# Side-chain swaps in a minibinder against limonene-1,2-epoxide hydrolase

A methionine on a short strand marks the site studied here on limonene-1,2-epoxide hydrolase from Actinomycetota. Helices beside that strand supplied the rest of the surface, partly polar and partly hydrophobic, offered to a 93-residue minibinder. All structures were modelled, and every effect on binding was a computed judgement of the predicted interface, with nothing measured.

Target sequence: MATSHTPDSLVREFISLLVSRDLESAAAMVTNDFEYDNVPMGKTFGPQGLQDTLNGFFSMCTGIDWKILRQTSNGTLESGIVLNERDDRVEIHGQWTTLPVAGVFEIRDGKISLWRDYFDKQTIIDIMTPPAG

Starting binder: MKKIERILFKVEDEDNIFNIVVSEEGVLVQFFNPKKKNAGQHFFSKDPKKTSFGDGDFLTEEEKKELLEKLQKAKSLEEKKEIMLKFIEKKLQ

Modelled complex:
């Protein structure tokens, strides 16, 4: 159906699907041995691990608007790497807030084999904490 | 592509939120306690290569081993849910 032609465009499509909460389509874009590594929090594996992790987080949010601020890539769809900086904006507890994230993606044979996000743990704790008043 | 059956449930008290997903592949526990600055997730799998523990500490190493053994013996998603509920409720006492 729709296809991406570069590591760069593959990751942009992947993020777009997550923002629209289309976890089934996003899961089809990762390898069976996919590693989803939220560095300060923990990791899961495979397409189901992606869905289970994000279903839990999304259940606490009323809005998702992740913005890629910059992205660079090397390699090919057979073997590639993508780095981006994002403002992962979320609406939670009635407020839009931003989690700054640096992401690393590995691409293998047209699918994402690794998604590793680096971010500040205290910031995510603050975002998840209901505001005083 | 076939969907994998899952039970999703939440356990909360004044200080804690636990989001749990139970499936045939394993049990994901996402935990959050802002007062203790504790947040993270654990994934308990019958496949040792897929079992992963995050940086947050709501379980001791002994408790992680006990929970893995009990979950491996569970014969249904509902039994896995009951095991998780008992463990979390005990931790919240």
């Amino acid at each position: 159906m729709a296809t991406s032609h570069t590591p760069d465009s593959l990751v942009r499509e992947f993020i777009s699907l997550l923002v629209s909460r289309d976890l089934e389509s996003a899961a089809a874009m990762v390898t069976n041995d996919f590693e989803y590594d939220n560095v300060p929090m923990g990791k899961t594996f495979g397409p189901q691990g992606l869905q289970d992790t994000l279903n839990g987080f999304f259940s606490m949010c009323t809005g998702i608007d992740w913005k890629i601020l910059r992205q660079t890539s090397n390699g090919t769809l057979e073997s590639g790497i993508v780095l981006n900086e994002r403002d992962d904006r979320v609406e939670i507890h009635g407020q839009w807030t931003t989690l700054p994230v640096a992401g690393v993606f590995e691409i293998r044979d047209g699918k994402i084999s690794l998604w590793r996000d680096y971010f500040d743990k205290q910031t995510i704790i603050d975002i998840m904490t209901p505001p005083a008043g | 592509m076939k969907k994998i059956e899952r039970i999703l449930f939440k356990v909360e008290d004044e200080d804690n939120i636990f989001n749990i997903v139970v499936s045939e592949e394993g049990v994901l526990v996402q935990f959050f306690n802002p007062k203790k600055k504790n947040a993270g997730q654990h994934f308990f799998s019958k496949d040792p290569k897929k079992t992963s523990f995050g940086d947050g500490d709501f379980l001791t190493e002994e408790e992680k081993k006990e929970l893995l053994e009990k979950l491996q013996k569970a014969k249904s998603l509902e039994e896995k849910k009951e095991i998780m509920l008992k463990f979390i409720e005990k931790k919240l006492q």

In the starting model, the binder's Gln41 paired backbone to backbone with the target's Met41, and its Arg6 formed a salt bridge with the target's Asp52. The binder's Phe32 lay against Ile125, Met128 and Thr129 of the target. Each step applied two binder swaps to the best design so far.

## 1. E12V and E89K

The predicted change in binding for E12V with E89K was an increase. Neither position, in the binder's first strand and second helix respectively, held a lasting contact with the target before or after. Elsewhere, the binder's Lys10 gained a hydrogen bond to the target's Ser59.

Valine suits a strand, and both swaps removed negative charge, so an indirect effect was plausible, although the contacts did not establish one. Both swaps were carried forward.

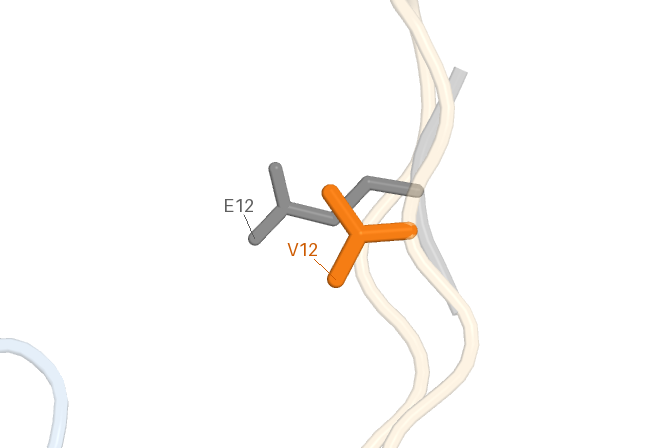
The E12V site, with no target residue near enough to draw; in all close-ups the old side chain is gray, the new one orange and target residues blue. These views use one predicted model apiece and draw its polar contacts as dashes; the text goes by what most predictions agree on, which may be fewer bonds.

## 2. Q30S and F32K

Q30S with F32K was predicted to weaken binding to the target greatly. In the binder's third strand, Gln30 had hydrogen-bonded to the backbone of the target's Thr53, and Phe32 had rested on Ile125 and Met128. The variant could not be placed reliably, so its contacts were unknown.

Lysine probably suited that hydrophobic patch poorly, and serine may have been too short to replace glutamine. Neither swap was kept.

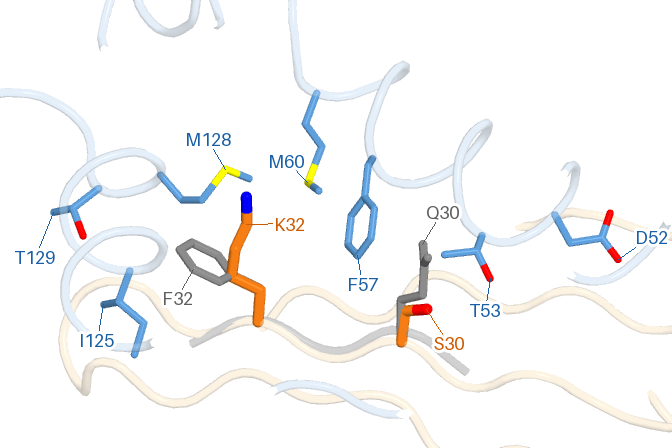
Q30S and F32K, laid onto the earlier design's pose, near target Thr53, Ile125 and Met128.

## 3. P34E and A39Y

On this target, P34E with A39Y was a probable impairment to predicted binding. The binder's loop residue 34 traded contact with the target's Thr129 for Pro130. In the fourth strand, Tyr39 kept alanine's Met41 contact and backbone hydrogen bond to Lys121, but met Ile124 and Met128 in place of Ile125.

The binder's Lys37 picked up Ile125, while its Asn19 lost a hydrogen bond to the target's Gly56 backbone. The large ring may have shifted the binder, or the loop may have missed proline's rigidity. The pair was dropped.

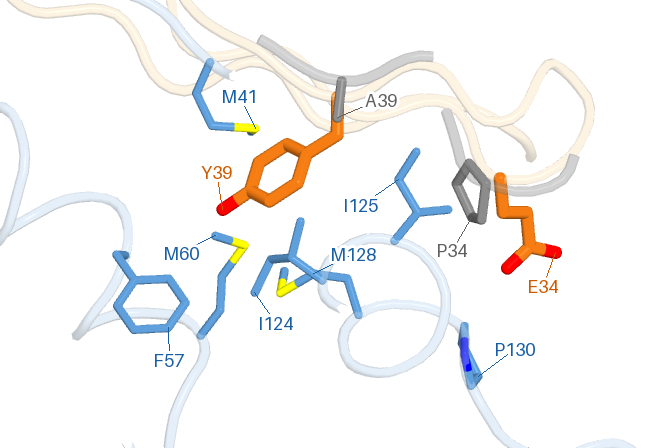
A39Y and P34E beside target Met41, Ile124, Ile125, Met128 and Pro130.

## 4. L28H and S52D

Overall, L28H with S52D pushed predicted binding downward. In the binder's third strand, Leu28 had touched the target's Thr44 and Asp52. Histidine retained Asp52, left Thr44 and hydrogen-bonded to Thr53. The binder's new loop aspartate stayed against the target's Lys43 and added a hydrogen bond to its backbone, while the binder's Arg6 lost its packing against Gln48.

Partly burying polar groups may have cost more than the new hydrogen bonds returned. Both swaps were discarded.

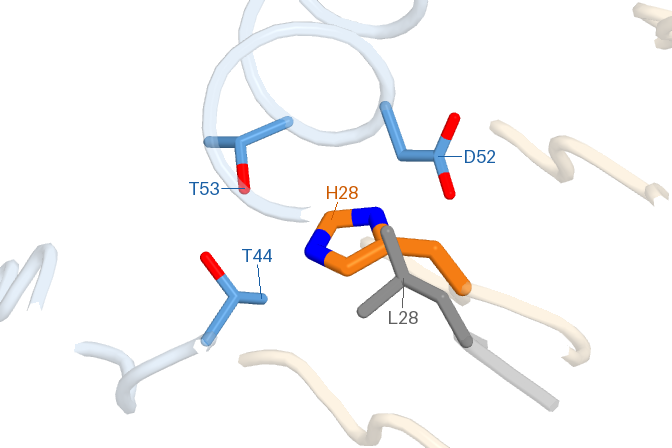
L28H next to target Thr44, Asp52 and Thr53.

## 5. G40F and K49F

For G40F with K49F, the computed change in binding was a decrease. Position 40, in the binder's fourth strand, only grazed the target's Met41 as either glycine or phenylalanine. In the following loop, Phe49 lost even the faint contact that lysine had made with the target's Phe45.

The binder's Ser23 gained a hydrogen bond to Gln48, and its Phe43 met Thr44. Neither new ring found a surface to cover, but the contacts did not explain the decline. The pair was not retained.

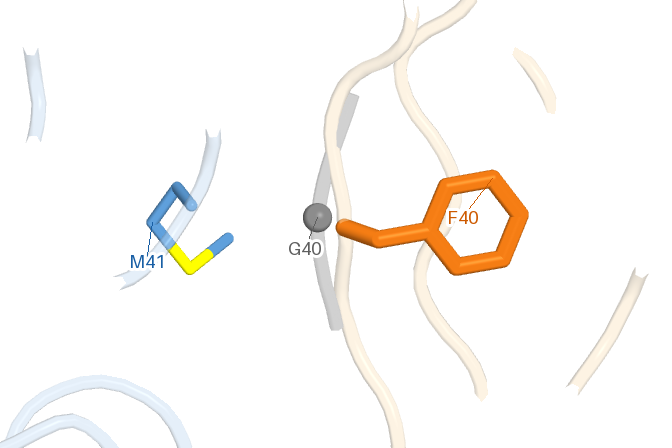
G40F near target Met41.

## 6. A39I and T51N

A39I with T51N was expected to leave binding to the target about unchanged. The binder's Ile39 reproduced alanine's contacts with the target's Met41 and Ile125, along with the backbone hydrogen bond to Lys121. Loop position 51 stayed clear of the target, although the binder's neighbouring Ser52 gained a hydrogen bond to the Lys43 backbone.

Position 39 apparently had room for isoleucine here but drew no benefit from it. The best design so far remained that of step 1.

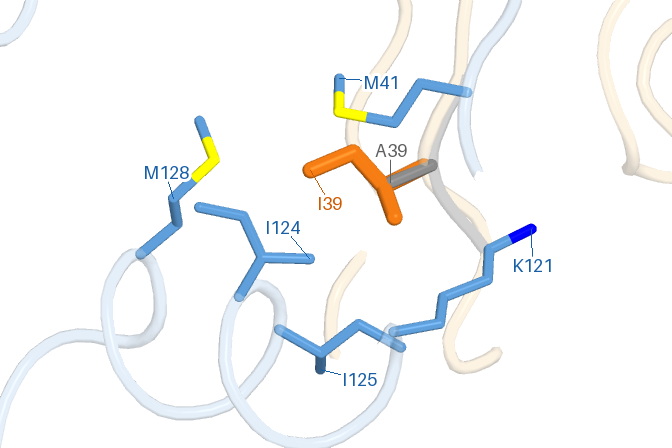
A39I among target Met41, Lys121, Ile124, Ile125 and Met128.

## 7. I4Y and Q30I

The model rated I4Y with Q30I a probable improvement in binding. The binder's loop residue Ile4 had only brushed the target's Gln48, whereas tyrosine lay along Gln48 and Asp52 and hydrogen-bonded to Asp52. Ile30 gave up glutamine's hydrogen bond to the Thr53 backbone and settled against the target's Gly56 and Phe57.

The binder's Arg6 shifted its packing from Gln48 to Asn55. Its Asn19 took over the Ser59 hydrogen bond from Lys10 and reached Met60, while its Leu28 left Thr44.

Each swap plausibly matched its surroundings, with a hydroxyl facing a carboxylate and a strand-favouring hydrophobic residue facing an aromatic ring. Their shares could not be separated, and both were carried forward.

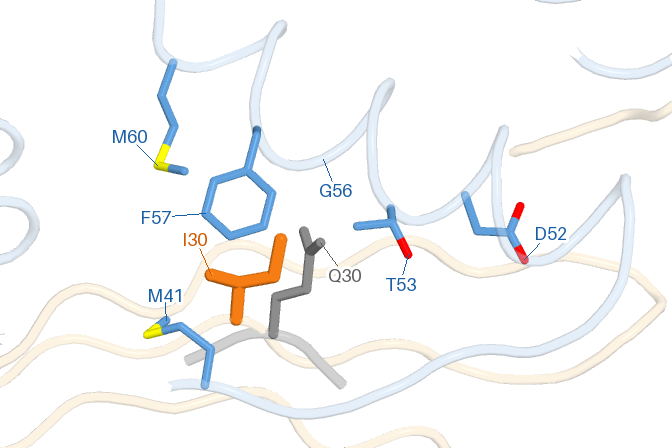
Q30I facing target Thr53, Gly56, Phe57 and Met60.

## 8. F32I and S52Y

In essence, F32I with S52Y moved predicted binding nowhere. The binder's Phe32 had by now spanned the target's Met41, Met60, Ile124, Ile125 and Met128, and isoleucine retained only Ile125 and Met128. Tyr52 extended serine's contact with the target's Lys43 to Gly42 and Phe45.

The binder's Asp55 gained a salt bridge with Lys121 and its Ile17 met Pro130, while its Leu28 left Asp52 and its Gln41 lost a hydrogen bond to the Gly42 backbone. Gains may have offset losses. Neither swap was adopted.

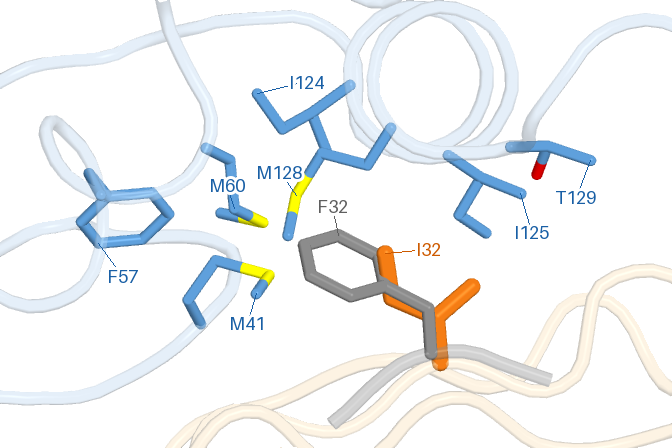
F32I beside target Met41, Met60, Ile124, Ile125 and Met128.

## 9. E25I and K49R

The predicted change in binding for E25I with K49R was essentially none. In the binder's loops, Ile25 rested on the target's Gln48, which glutamate had only skimmed, and Arg49 lost lysine's marginal contact with Phe45. The binder's Leu28 moved from Asp52 to Thr44.

Both positions seemed too peripheral for these swaps to matter much, and the step 7 design stood.

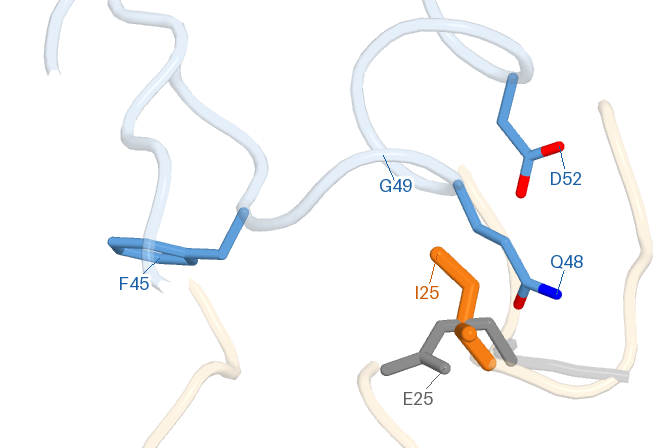
E25I near target Phe45, Gln48 and Asp52.

## 10. Y4W and G54T

Y4W with G54T was computed to weaken binding to the target. The binder's Trp4 lay against the target's Pro47, Gln48 and Gln51, without tyrosine's contact and hydrogen bond with Asp52. In a binder loop, Gly54 had sat just off Met41 and Gly42, and threonine hydrogen-bonded to the Met41 backbone.

However, the binder's Asp55 lost its backbone pairing with Met41, and its Gln41 lost hydrogen bonds to Asn38 and the Gly42 backbone. A side chain at 54 may have disturbed this network, although the missing tyrosine hydroxyl was also a candidate. The swaps were set aside.

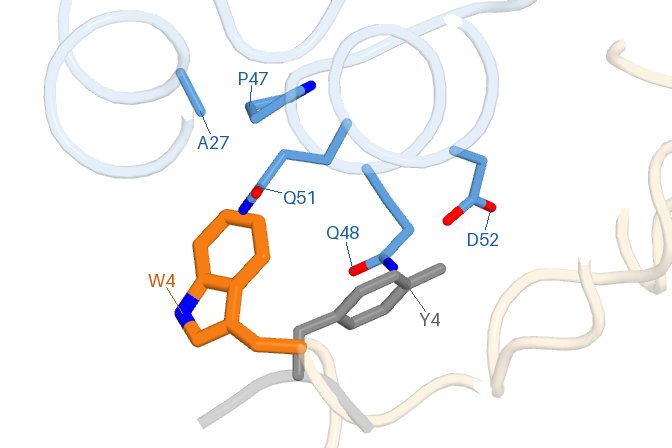
Y4W beside target Pro47, Gln48, Gln51 and Asp52.

## 11. Y4I and A39I

In the prediction, Y4I with A39I was a probable impairment, and a large one. Back at isoleucine, binder position 4 touched the target's Gln48 but lost Asp52. Ile39 kept alanine's contacts and added packing against Lys121, Ile124 and Met128. Meanwhile, the binder's Phe32 lost Met41 and Met60 and gained Thr129, and its Pro34 left Ile125.

Because A39I had been tolerated in step 6, the loss of tyrosine was a likely contributor. Ile39 may also have crowded Phe32 in this newer background. Neither swap was kept.

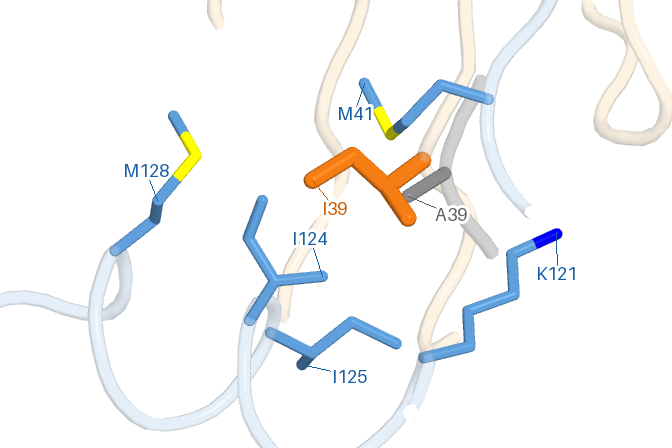
A39I against target Met41, Lys121, Ile124, Ile125 and Met128.

## 12. I30M and Q41V

Taken together, I30M and Q41V drove predicted binding sharply downward. The binder's Met30 kept the target's Phe57 but lost Gly56. In the fourth strand, Val41 preserved the backbone pairing and packing with the target's Met41, but lost Gly42 and glutamine's hydrogen bond to Asn38. The binder's Lys37 gained contact with Gln122.

Valine has no polar side-chain group, and flexible methionine may have fitted the helix face less snugly than isoleucine. The pair was rejected.

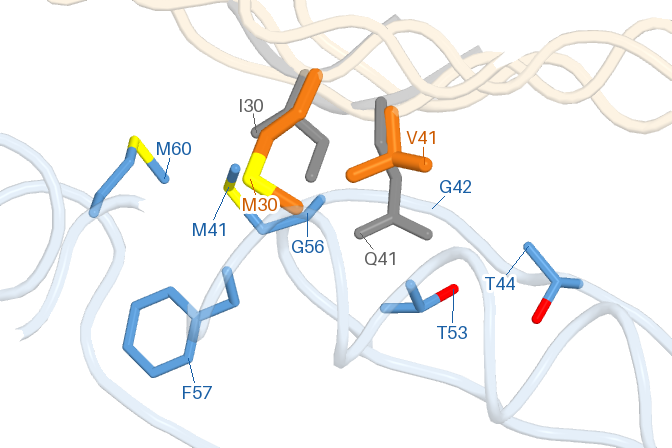
Q41V and I30M near target Met41, Gly42, Gly56 and Phe57.

## 13. K50P and G54D

For K50P with G54D, the modelled change in binding was a large decrease. The binder's Lys50 had lain against the target's Phe45, and Gly54, in the same loop, had sat close to Met41 and Gly42. No dependable binding arrangement emerged for the variant.

Proline restricts a backbone, and glycine permits angles that other residues resist, so either swap could have distorted the loop. As in step 10, replacing Gly54 accompanied a decline, and the swaps were dropped.

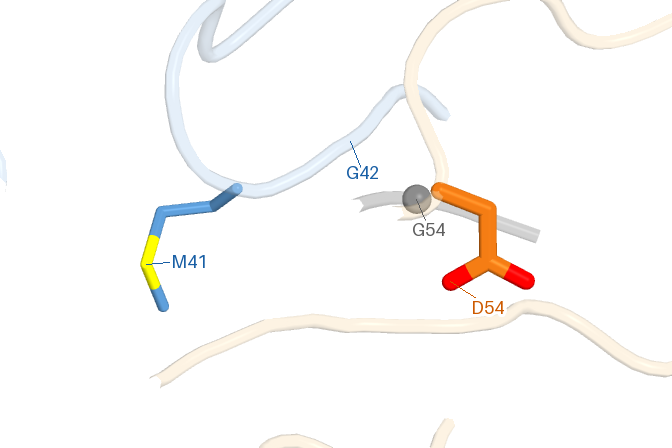
G54D next to target Met41 and Gly42.

## 14. E25A and L28V

E25A with L28V was predicted to leave binding to the target much as it was. The binder's Ala25 made closer contact with the target's Gln48 than glutamate had, and Val28 kept Asp52 but lost Thr53. The binder's Gln41 exchanged its hydrogen bond to the Gly42 backbone for one to Thr53, its Phe43 gained Phe45, and its Leu8 left Asn55.

A smaller aliphatic residue seemed adequate at 28, but with no gain the best design so far was unchanged.

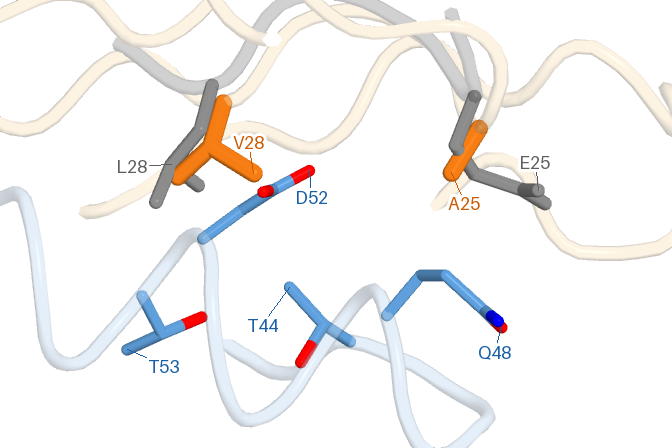
L28V and E25A beside target Thr44, Gln48, Asp52 and Thr53.

## 15. E25R and F31Y

On this target, E25R with F31Y was a probable and severe impairment to computed binding. Unlike glutamate, the binder's Arg25 lay firmly against the target's Gln48 and formed a salt bridge with Asp52. Position 31, in the third strand, remained at the fringe of Met41, and the binder's Lys37 gained Gln122.

These contacts did not account for the drop. Arg25 might have competed with the binder's Arg6 for Asp52, or the added hydroxyl might have unsettled the binder's fold. Neither swap was retained.

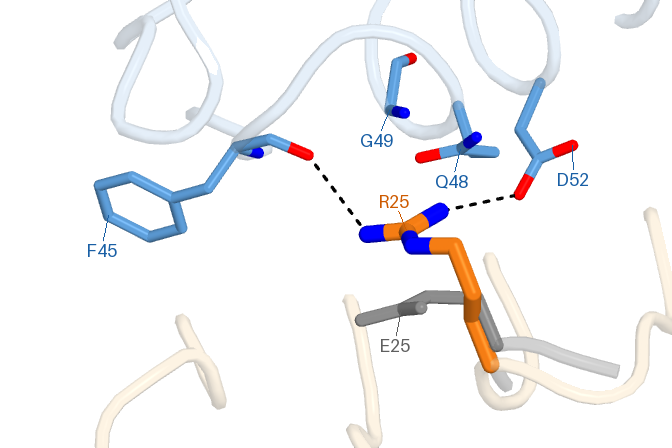
E25R near target Gln48 and Asp52.

## 16. R6N and Q41V

Overall, R6N with Q41V pushed predicted binding far downward. The binder's loop residue Arg6 had formed a salt bridge with the target's Asp52, hydrogen-bonded to Gln51 and lain along Asn55. Its Gln41 had engaged Asn38, Met41 and Gly42. The variant's position on the target was too uncertain to interpret.

Short, neutral asparagine could not supply a salt bridge. Q41V had now appeared in two steep declines, which implicated it without isolating it. The pair was discarded.

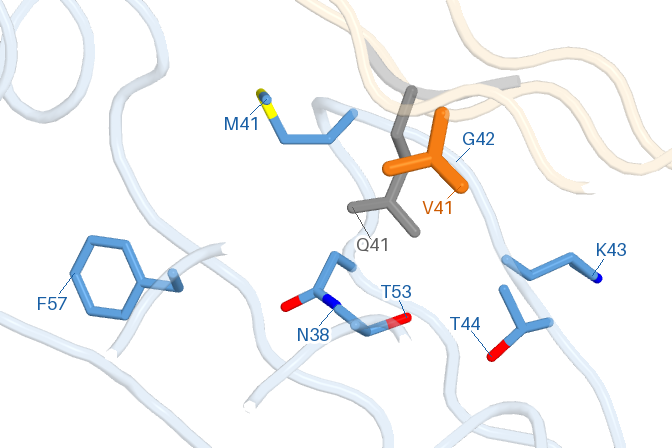
Q41V among target Asn38, Met41, Gly42 and Thr53.

## 17. K50I and D55K

The expected change in binding for K50I with D55K was negligible. The binder's Ile50 touched the target's Phe45 as lysine had, suggesting that a hydrocarbon surface sufficed. In the same loop, Lys55 preserved the backbone pairing with Met41, lay against Pro40 and Met41, and hydrogen-bonded to the Val39 backbone.

Elsewhere in the binder, Arg6 and Ser52 gained hydrogen bonds to Gln48 and the Lys43 backbone, while Tyr4 lost its bond to Asp52 and Gln41 those to Asn38 and Gly42. The changes may have cancelled, and the swaps were not adopted.

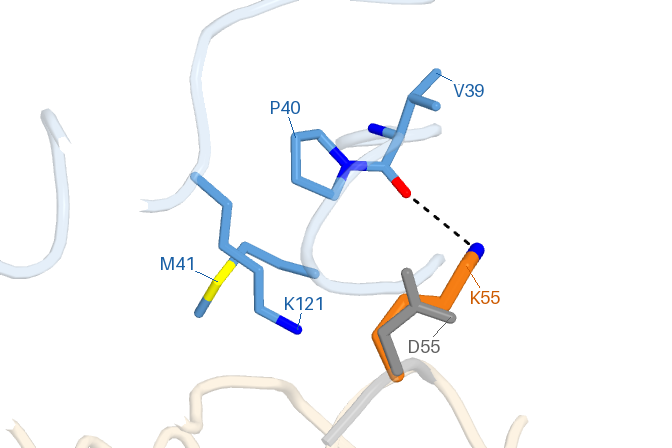
D55K beside target Val39, Pro40, Met41 and Lys121.

## 18. S23P and F32L

S23P with F32L was predicted to weaken binding to the target severely. In the binder's second strand, Ser23 had hydrogen-bonded to the target's Asp52, and Phe32 had covered the patch from Met41 to Met128. The model could not place the variant with confidence.

Proline removes both a hydroxyl and the backbone amide hydrogen used in sheet pairing. Since isoleucine had been tolerated at 32 alongside S52Y, proline was the likelier cause, though leucine was not cleared. Neither swap was kept.

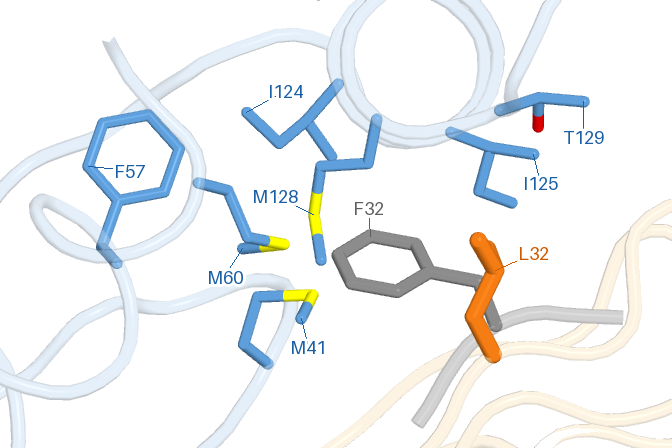
F32L among target Met41, Met60, Ile124, Ile125 and Met128.

## The final design and what the target favoured

The overall best design came from step 7 and carried I4Y, E12V, Q30I and E89K. Its interface was modelled with confidence, and its predicted binding was far better than that of the start.

Final binder: MKKYERILFKVVDEDNIFNIVVSEEGVLVIFFNPKKKNAGQHFFSKDPKKTSFGDGDFLTEEEKKELLEKLQKAKSLEEKKEIMLKFIKKKLQ

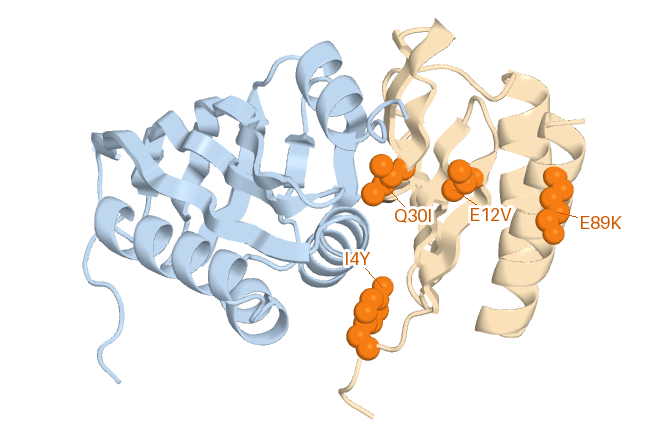
The whole final complex, with the target pale blue, the binder pale orange and side chains that differ from the start as orange spheres.

With the caveat that swaps were always paired, the predictions favoured polar partners around the target's Asp52: tyrosine at binder position 4, arginine at 6 and serine at 23. The target's Gly56 and Phe57 suited isoleucine at 30, with an aliphatic residue nearby at 28. The patch of Met41, Met60, Ile124, Ile125 and Met128 suited a hydrophobic residue at 32, with phenylalanine reaching furthest, and alanine sufficed at 39. Along the target's Met41 strand, the models favoured backbone pairing from binder positions 41 and 55, with glutamine at 41 and glycine at 54.

The predictions argued against charge at 32, proline at 23, valine at 41 and aromatic bulk at 39 or 40. They also gave no reason to add polar contacts for their own sake, since designs with a new hydrogen bond from 28 or a new salt bridge from 25 fared worse.